Antibody variants against the Brevibacillus UPF0122 protein

The target is UPF0122 protein BRLA_c033370 from Brevibacillus.

Target sequence: MLEKTNQVNLLFDFYASLLKGKQREYLELYYLDDLSLSEIAEMHEVSRQAVYDHIKRAEKQLYEYDEKLKLTAKYEQRQEVVRMMINLVEATGGDDTREELLILLRQLSEMD

Starting antibody Fv, numbered sequentially along each chain: VH: QVQLQESGPGLVKPSETLSLTCTVSGFSLTRSFLHWVRQAPGKGLEWLGVIDPDRETQYNTPFTSRLTISVDTSKNQFSLKLSSVTAADTAVYYCARGTIVAIYHWGQGTLVTVSS VL: EIVLTQSPDFQSVTPKEKVTITCRASQSIDDDLHWYQQKPDQSPKLLIKHASILDSGIPSRFSGSGSGTDFTLTINSLEAEDAATYYCQQVESFPWTFGQGTKLEIK

Structure prediction before any mutation:
């Protein structure tokens, strides 16, 4: 089962571009640029509580998008199918076709 | 996989300091909200406090003068210290991990009894 | 501090029945309310986020609703494994608080 910390990262990867304004900006600073709540607050001359509230609302919005669009669940299902196909190809014995299939399957797994 | 495991003495004498350590794996302490929650025998859950990625703490009101939460990233641990304990502090203590919005992962809990 | 009051404190239920548990907040918390399940001698497990969003891996017989001050957890067609204590938690503001719990037992 995928790690729940990875759920927030997947949500961000799938949906952050749908957010606008300070929601997206604060979320990007926090998750991509690794700034603390205090650093974001100083940068924007707002209280730490205001930054906290914006990021909380932004993360909640990401969950709401995923409840409707289900991209995280679809991604997990796709990755499981690809993993199973890699295992089957690896079990068939070696030739050039097998190696080419494994390369393509690993590329497919990594596209997202 | 995310794991949290509480450790520390199961028995603490009244007026002494209760000290617990949570050892973690499978996630980064640097971006986590790290919580302590307790549950007295037969009672409900009581949130004690949190330390955030800035190492800022928020403590539940009854504990502000007695509780310290700290992080040691080099050991993959965070800790709870509760000073001046009484029998009322007897409980199962849980360490837990979450994001800015929720707690997602809980340790197994460790019973601490305060008794002479 | 925001006080959460759950109802009922205890309910004895028959398998396959629909079960409803309520949580009332002392002030508006929008939808910043979570539900946890705790089975005997186990740590709590997150069921529902933000009043209505099921956490990953939680069976669809669980659902949540509400906003503001009044919230409901519903279990459609109760199963024996659902015997547990259920807690609501508000995350609107620090200090975070839990409701007092609702214990469900199977008849």

All structures and effects here come from comparing computed models of the complex, and none is measured.

1. Light-chain Asp32 forms salt bridges with target Lys56 and Lys60. What happens when D32G removes its side chain? Prediction: The edit is computed to be harmless, and the parent sequence, the best design so far, stays as it is. Glycine makes no stable contact with the target. Salt bridges near solvent may gain little more than they cost in lost hydration.

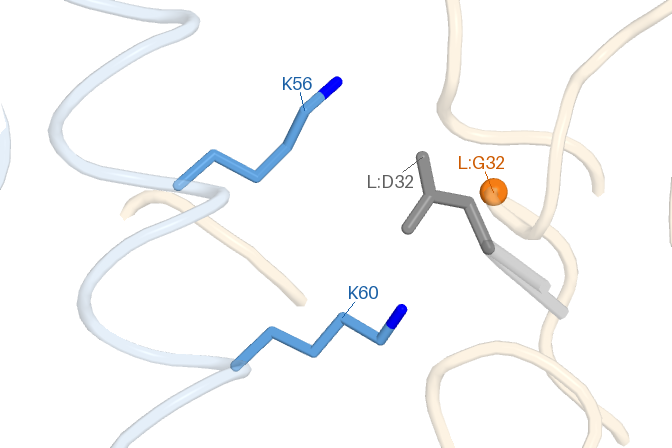
Light-chain D32G, with the old residue in gray, the new in orange, and target Lys56 and Lys60 in blue. The close-ups each come from a single predicted structure, whose polar contacts are dashed; the text counts only contacts that most of the models share.

2. Light-chain Asp31 pairs with target Lys60 but sits near the like charge of target Glu64. How does D31Y fare? Prediction: Modelled affinity is about the same, and the edit is not kept. Tyrosine rests against Lys60, while light-chain Asp32 loses its bridge to that lysine and heavy-chain Thr99 and Tyr104 lose hydrogen bonds. These losses may offset any relief from repulsion.

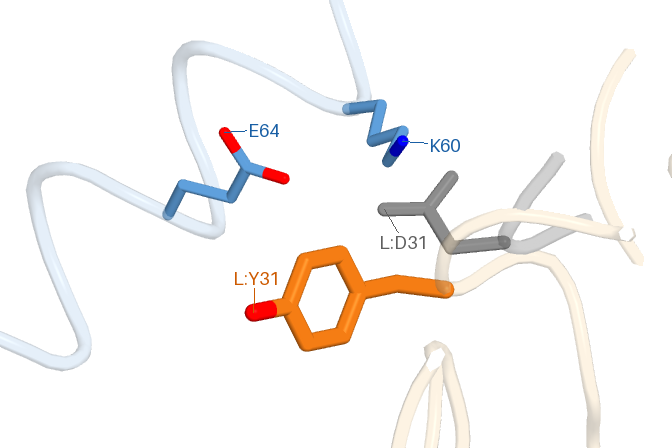
Light-chain D31Y with target Lys60 and Glu64.

3. In heavy-chain CDR-H3, Arg97 grazes target Thr5 and Ala102 has no regular partner. What do R97L and A102I do together? Prediction: The modelled interface improves, and both edits enter the parent sequence. Leu97 makes no lasting target contact, Ile102 lies against target Tyr63, and heavy-chain Phe27 now meets Thr5. Added nonpolar packing is a plausible cause, though neither edit can be credited separately.

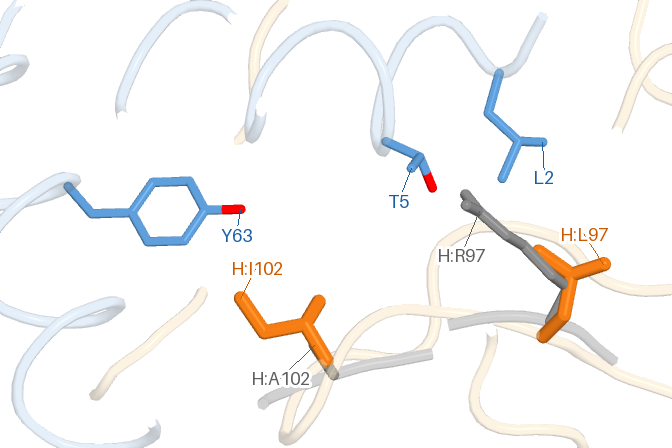
Heavy-chain R97L and A102I with target Leu2, Thr5 and Tyr63.

4. Heavy-chain Arg31 hydrogen-bonds to the backbone of target Tyr30 and pairs with target Asp34, while light-chain Ser56 brushes target Lys4 and Gln7. What follows from heavy-chain R31K with light-chain S56N? Prediction: The computed effect is neutral, so neither is retained. Lys31 leans on Tyr30 and Asp34, and Asn56 hydrogen-bonds to Gln7. Polar contacts lost at one site may be balanced at the other.

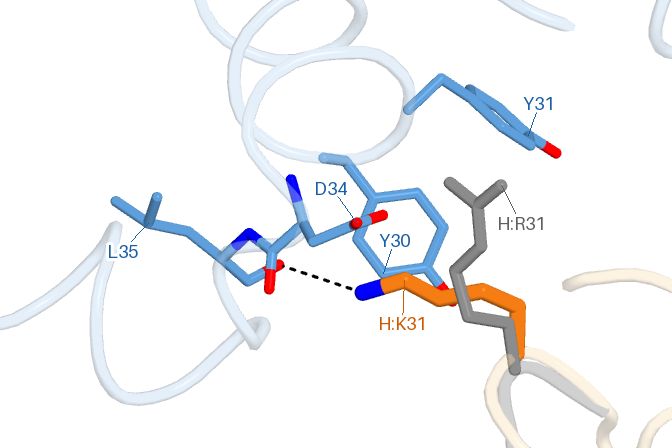
Heavy-chain R31K with target Tyr30, Tyr31, Asp34 and Leu35.

5. Heavy-chain Tyr104 lies against target Lys4 and hydrogen-bonds to target Tyr63. Does Y104D change anything? Prediction: Computed affinity hardly moves, and the parent sequence stands. Aspartate only skims Lys4, which suggests that the tyrosine's contacts are dispensable.

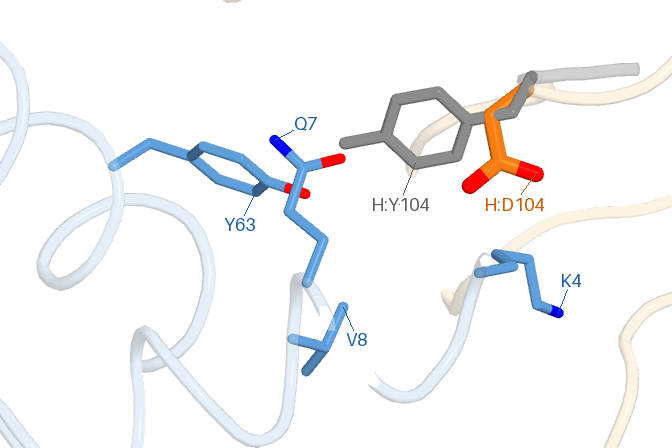
Heavy-chain Y104D with target Lys4, Gln7, Val8 and Tyr63.

6. Light-chain Asp55, in CDR-L2, makes a salt bridge with target Lys4. What is the effect of D55L? Prediction: Modelled affinity is much lower, and Asp55 stays. Leucine finds no steady partner, and heavy-chain Tyr104 also loses touch with Lys4. The carboxylate probably anchors this lysine, whose charge a hydrocarbon cannot balance.

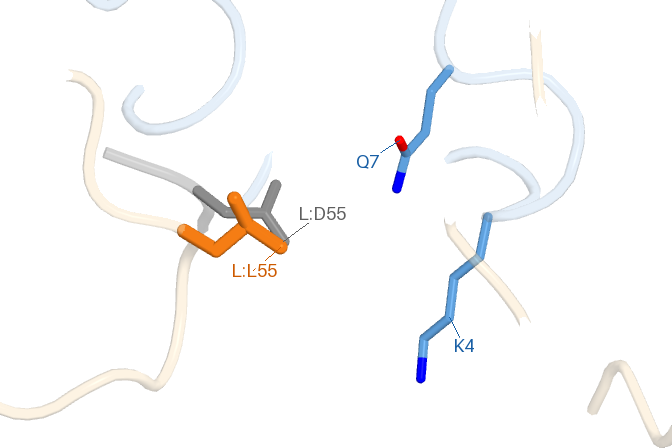
Light-chain D55L with target Lys4 and Gln7.

7. Light-chain Asp31 still bridges to target Lys60, close to target Glu64. What about D31T? Prediction: The edit is computed to be favorable and joins the parent sequence. Threonine hydrogen-bonds to Lys60, which also gains a salt bridge from light-chain Asp30. Tyrosine removed the charge too, without benefit, so the likely advantage is easing repulsion while keeping a polar bond to the lysine.

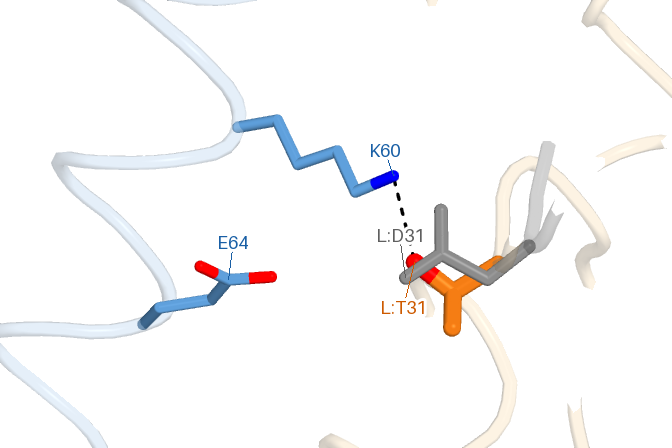
Light-chain D31T with target Lys60 and Glu64.

8. Light-chain Ile53 sits against target Tyr63 and Glu64. How does a positive charge fare here, in I53R? Prediction: The modelled interface deteriorates, and the edit is dropped. Arginine touches Tyr63 and bonds to its backbone, but forms no salt bridge with Glu64, and heavy-chain contacts with target Lys4, Thr5 and Glu59 are lost. A long, flexible side chain may fit this helix face less snugly.

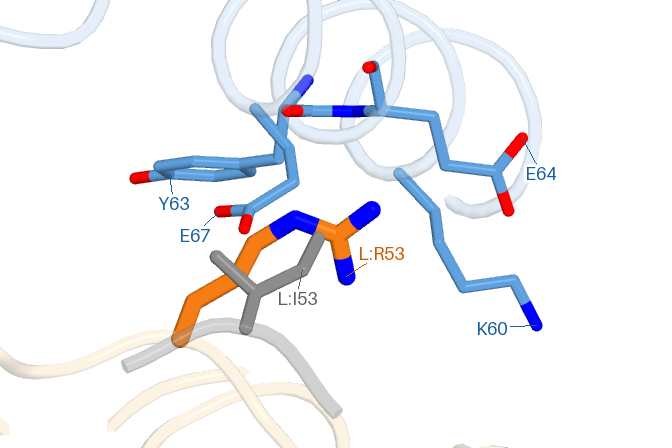
Light-chain I53R with target Lys60, Tyr63, Glu64 and Glu67.

9. Heavy-chain Asp54, in CDR-H2, hydrogen-bonds to target Ser36 and Ser38 and pairs with target Arg48. Does the extra length of D54E matter? Prediction: The edit is expected to be harmless, though it is not adopted. Glutamate keeps these partners and also bonds to the backbone of target Leu37. The site apparently accommodates either acid.

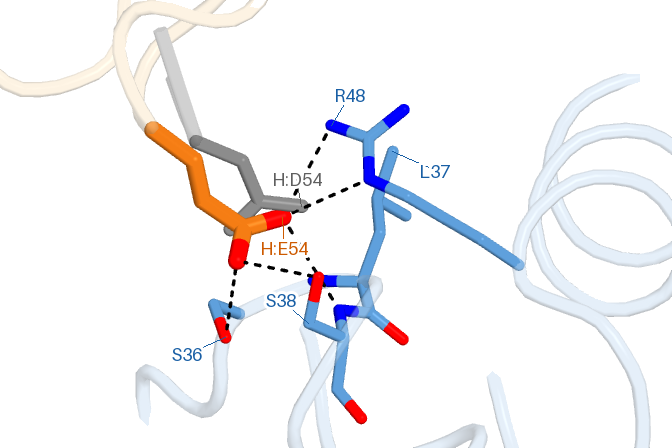
Heavy-chain D54E with target Ser36, Leu37, Ser38 and Arg48.

10. Heavy-chain Asp54 holds that same network, and light-chain Ser56 now hydrogen-bonds to target Lys4 and Gln7. What comes of heavy-chain D54S with light-chain S56Q? Prediction: Modelled affinity is essentially level, leaving the parent sequence in place. The antibody shifts on the target, with Ser54 against target Ser36 and Gln56 bonded to target Gln7 and Glu76. Heavy-chain Glu56 picks up a bond to target Ser38. These new contacts may compensate for the lost salt bridges to target Arg48.

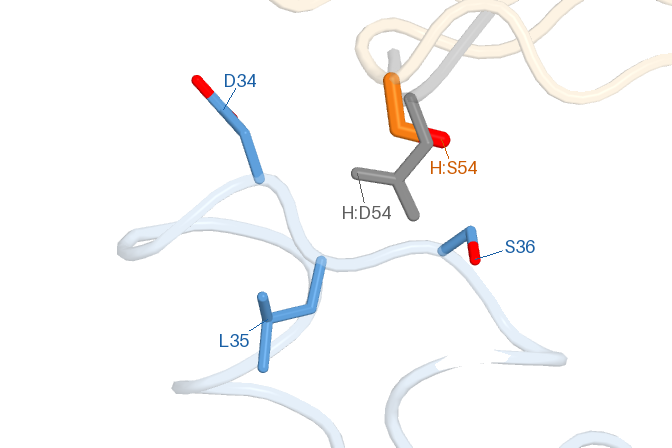
Heavy-chain D54S with target Asp34, Leu35 and Ser36, the old binder overlaid on the new pose.

11. Heavy-chain Arg31 bonds to the backbone of target Tyr30, and heavy-chain Glu56 lies along target Arg48. What if R31K and E56F are combined? Prediction: The pair is computed to be neutral and is set aside. Lys31 only brushes the target, while Phe56 keeps the contact with Arg48. That packing seems not to require a negative charge.

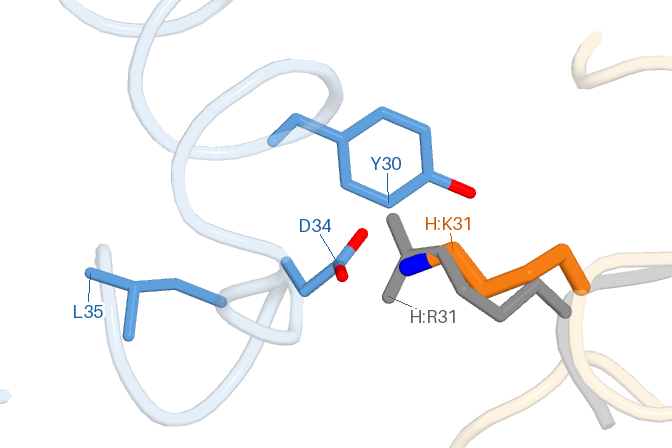
Heavy-chain R31K with target Tyr30, Asp34 and Leu35.

12. Heavy-chain Val101 rests on target Lys56. How does the design respond to V101G? Prediction: The modelled interface is about as good as before, and valine remains. Glycine has no stable contact, and its CDR-H3 neighbors lose interactions with target Tyr52, Glu59 and Tyr63, although heavy-chain Phe33 gains packing with Tyr52. The contacts do not explain why so little changes.

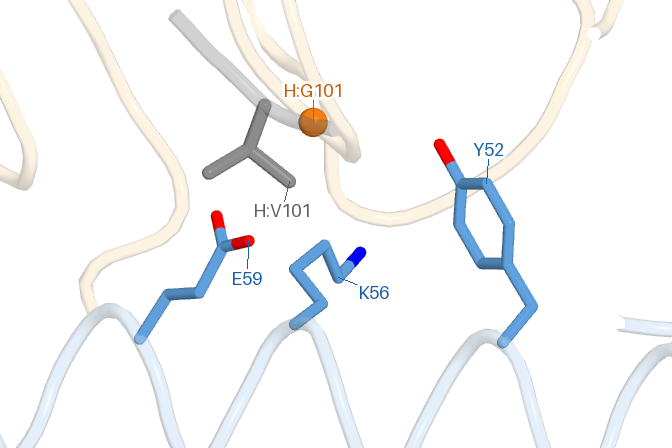
Heavy-chain V101G with target Tyr52, Lys56 and Glu59.

13. Light-chain Ile53 covers target Tyr63 and Glu64. What does the smaller, more polar side chain of I53T bring? Prediction: The computed effect is negative, so isoleucine is kept. Threonine scarcely reaches target Tyr63 and Glu67. Taken with I53R, this suggests that the position needs compact hydrophobic bulk.

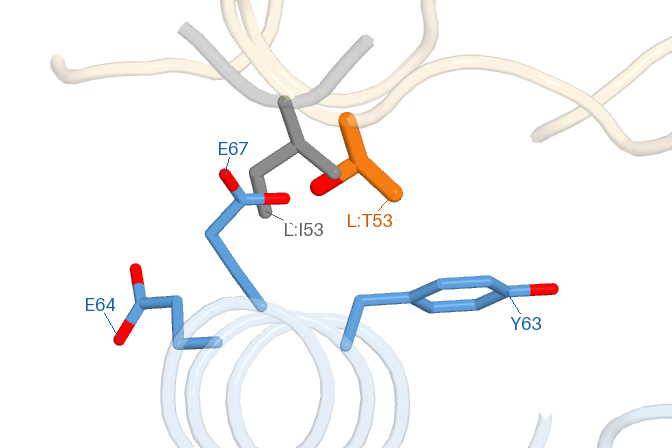
Light-chain I53T with target Tyr63, Glu64 and Glu67.

14. Heavy-chain Leu29 has no regular target partner, whereas heavy-chain Tyr104 meets target Lys4, Thr5 and Tyr63. Where do L29I and Y104D lead? Prediction: Together they are predicted to be harmless, and the parent sequence is unchanged. Ile29 stays out of the interface, and Asp104 touches only Lys4. Again, the aromatic ring appears optional.

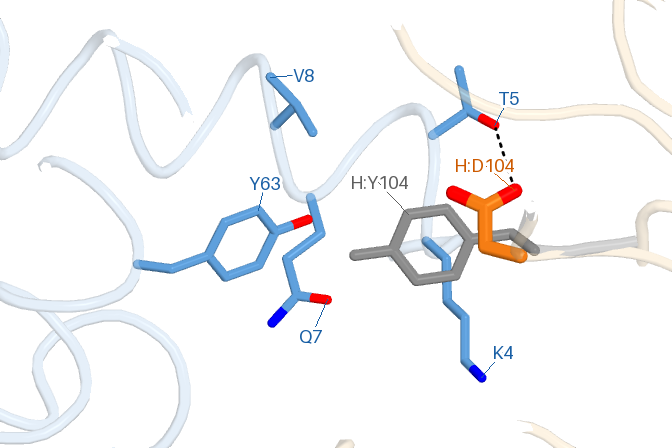
Heavy-chain Y104D with target Lys4, Thr5, Gln7, Val8 and Tyr63.

15. Heavy-chain Asp54 engages target Ser36, Ser38 and Arg48, and heavy-chain Val101 touches target Lys56. What happens when D54E and V101L lengthen both? Prediction: Computed affinity is lower, and neither edit is carried forward. Glu54 keeps its partners, and Leu101 reaches Lys56 and target Glu59. However, heavy-chain Thr99 loses its hydrogen bond to Glu59, as does the light-chain Val91 backbone to Lys56. Since D54E alone is neutral, crowding by leucine, alone or in this combination, is the likelier cause.

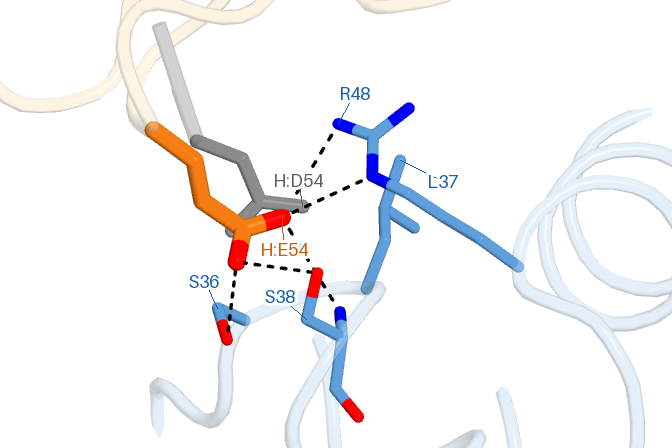
Heavy-chain D54E with target Ser36, Leu37, Ser38 and Arg48.

16. Light-chain Asp30 pairs with target Lys60, and light-chain Trp96 makes glancing contact with target Tyr52. What do D30T and W96V yield? Prediction: The pair is computed to be strongly unfavorable and is discarded. Thr30 hydrogen-bonds to Lys60, and Val96 has no consistent target contact. Such modest changes hardly account for the size of the drop. Tryptophan may support the loops where the two chains meet, but the edits are not tested apart.

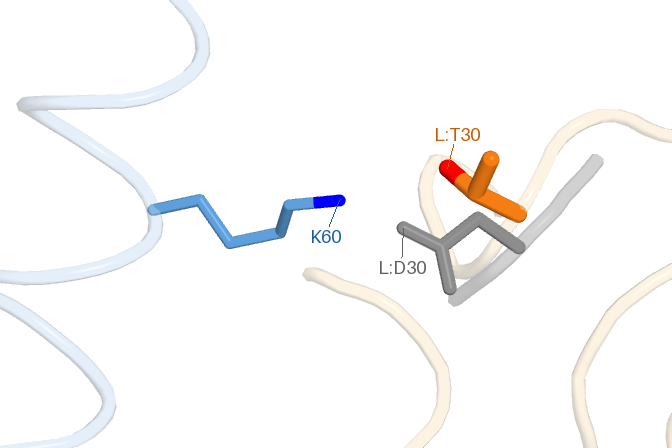
Light-chain D30T with target Lys60.

17. Heavy-chain Phe33, in CDR-H1, lightly touches target Tyr30, Leu37 and Tyr52. What does F33W do? Prediction: Modelled affinity is higher, and the parent sequence takes up the edit. Tryptophan hydrogen-bonds to Tyr30 and settles against Leu37 and Tyr52. Its larger ring and NH donor probably suit this patch well enough to outweigh losses elsewhere, including the backbone bond from heavy-chain Ile100 to Tyr52.

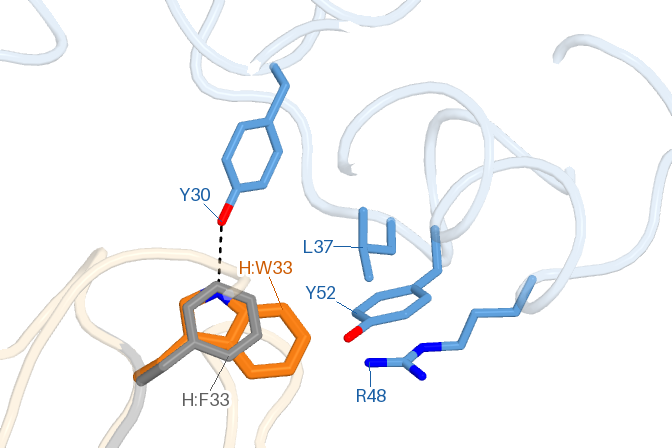
Heavy-chain F33W with target Tyr30, Leu37, Arg48 and Tyr52.

18. Heavy-chain Asp54 bonds to target Ser36, Ser38 and the Leu37 and Ser38 backbone, and pairs with target Arg48. What if D54N turns the acid into an amide? Prediction: The edit is predicted to be harmful, and aspartate stays. Asparagine merely rests on Ser36, and heavy-chain Trp33 loses its packing with target Tyr52. Heavy-chain Glu56 takes over bonds to Ser38 and Arg48, but apparently this falls short of the compensation seen with the serine variant in trial 10.

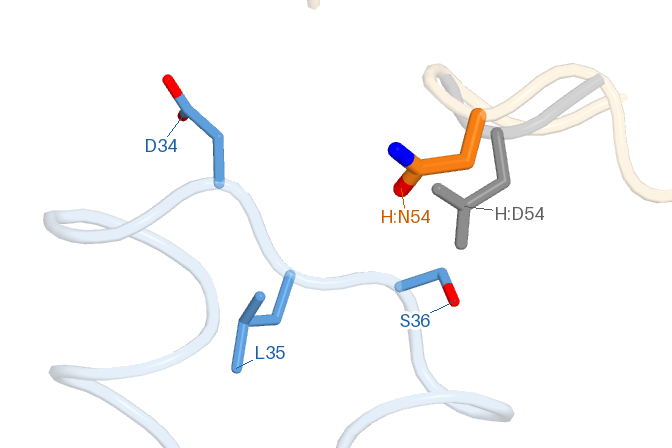
Heavy-chain D54N with target Asp34, Leu35 and Ser36, the old binder overlaid on the new pose.

The best design of the series carries heavy-chain F33W, R97L and A102I with light-chain D31T. Its predicted interface is far better than the starting one and is modelled with moderate confidence.

Final sequence: VH: QVQLQESGPGLVKPSETLSLTCTVSGFSLTRSWLHWVRQAPGKGLEWLGVIDPDRETQYNTPFTSRLTISVDTSKNQFSLKLSSVTAADTAVYYCALGTIVIIYHWGQGTLVTVSS VL: EIVLTQSPDFQSVTPKEKVTITCRASQSIDTDLHWYQQKPDQSPKLLIKHASILDSGIPSRFSGSGSGTDFTLTINSLEAEDAATYYCQQVESFPWTFGQGTKLEIK

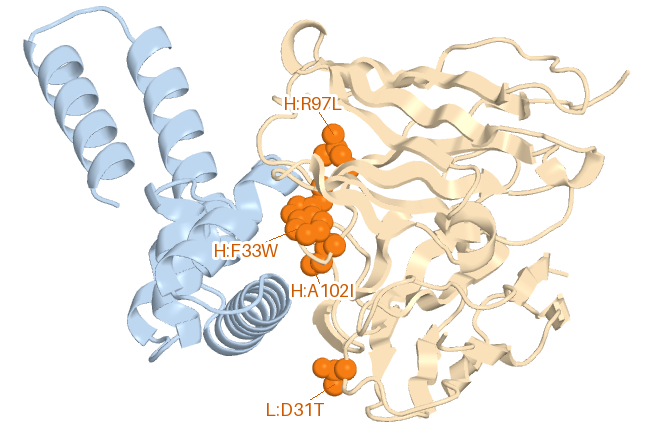
The final complex, with the target in pale blue, the antibody in pale orange and side chains that differ from the start as orange spheres.

What, then, does this target want from a binder? The predictions favor close packing around its tyrosines. Tryptophan at heavy-chain 33 suits the patch formed by target Tyr30, Leu37 and Tyr52, with heavy-chain Ile100 and light-chain Phe94 also meeting Tyr52. Target Tyr63 is served by isoleucine at light-chain 53 and at heavy-chain 102, the latter tested only alongside heavy-chain Leu97.

Among polar contacts, the models favor aspartate at light-chain 55 for target Lys4, and a small, neutral hydrogen-bonding residue at light-chain 31 for target Lys60. Either acid at heavy-chain 54 maintains the network with target Ser36, Ser38 and Arg48. Light-chain Asp32 and heavy-chain Arg31 and Tyr104 appear more replaceable than their contacts suggest.

The predictions argue most strongly against leucine at light-chain 55 and against combining light-chain D30T with W96V. They also disfavor arginine or threonine at light-chain 53, asparagine at heavy-chain 54, and leucine at heavy-chain 101, at least alongside heavy-chain Glu54.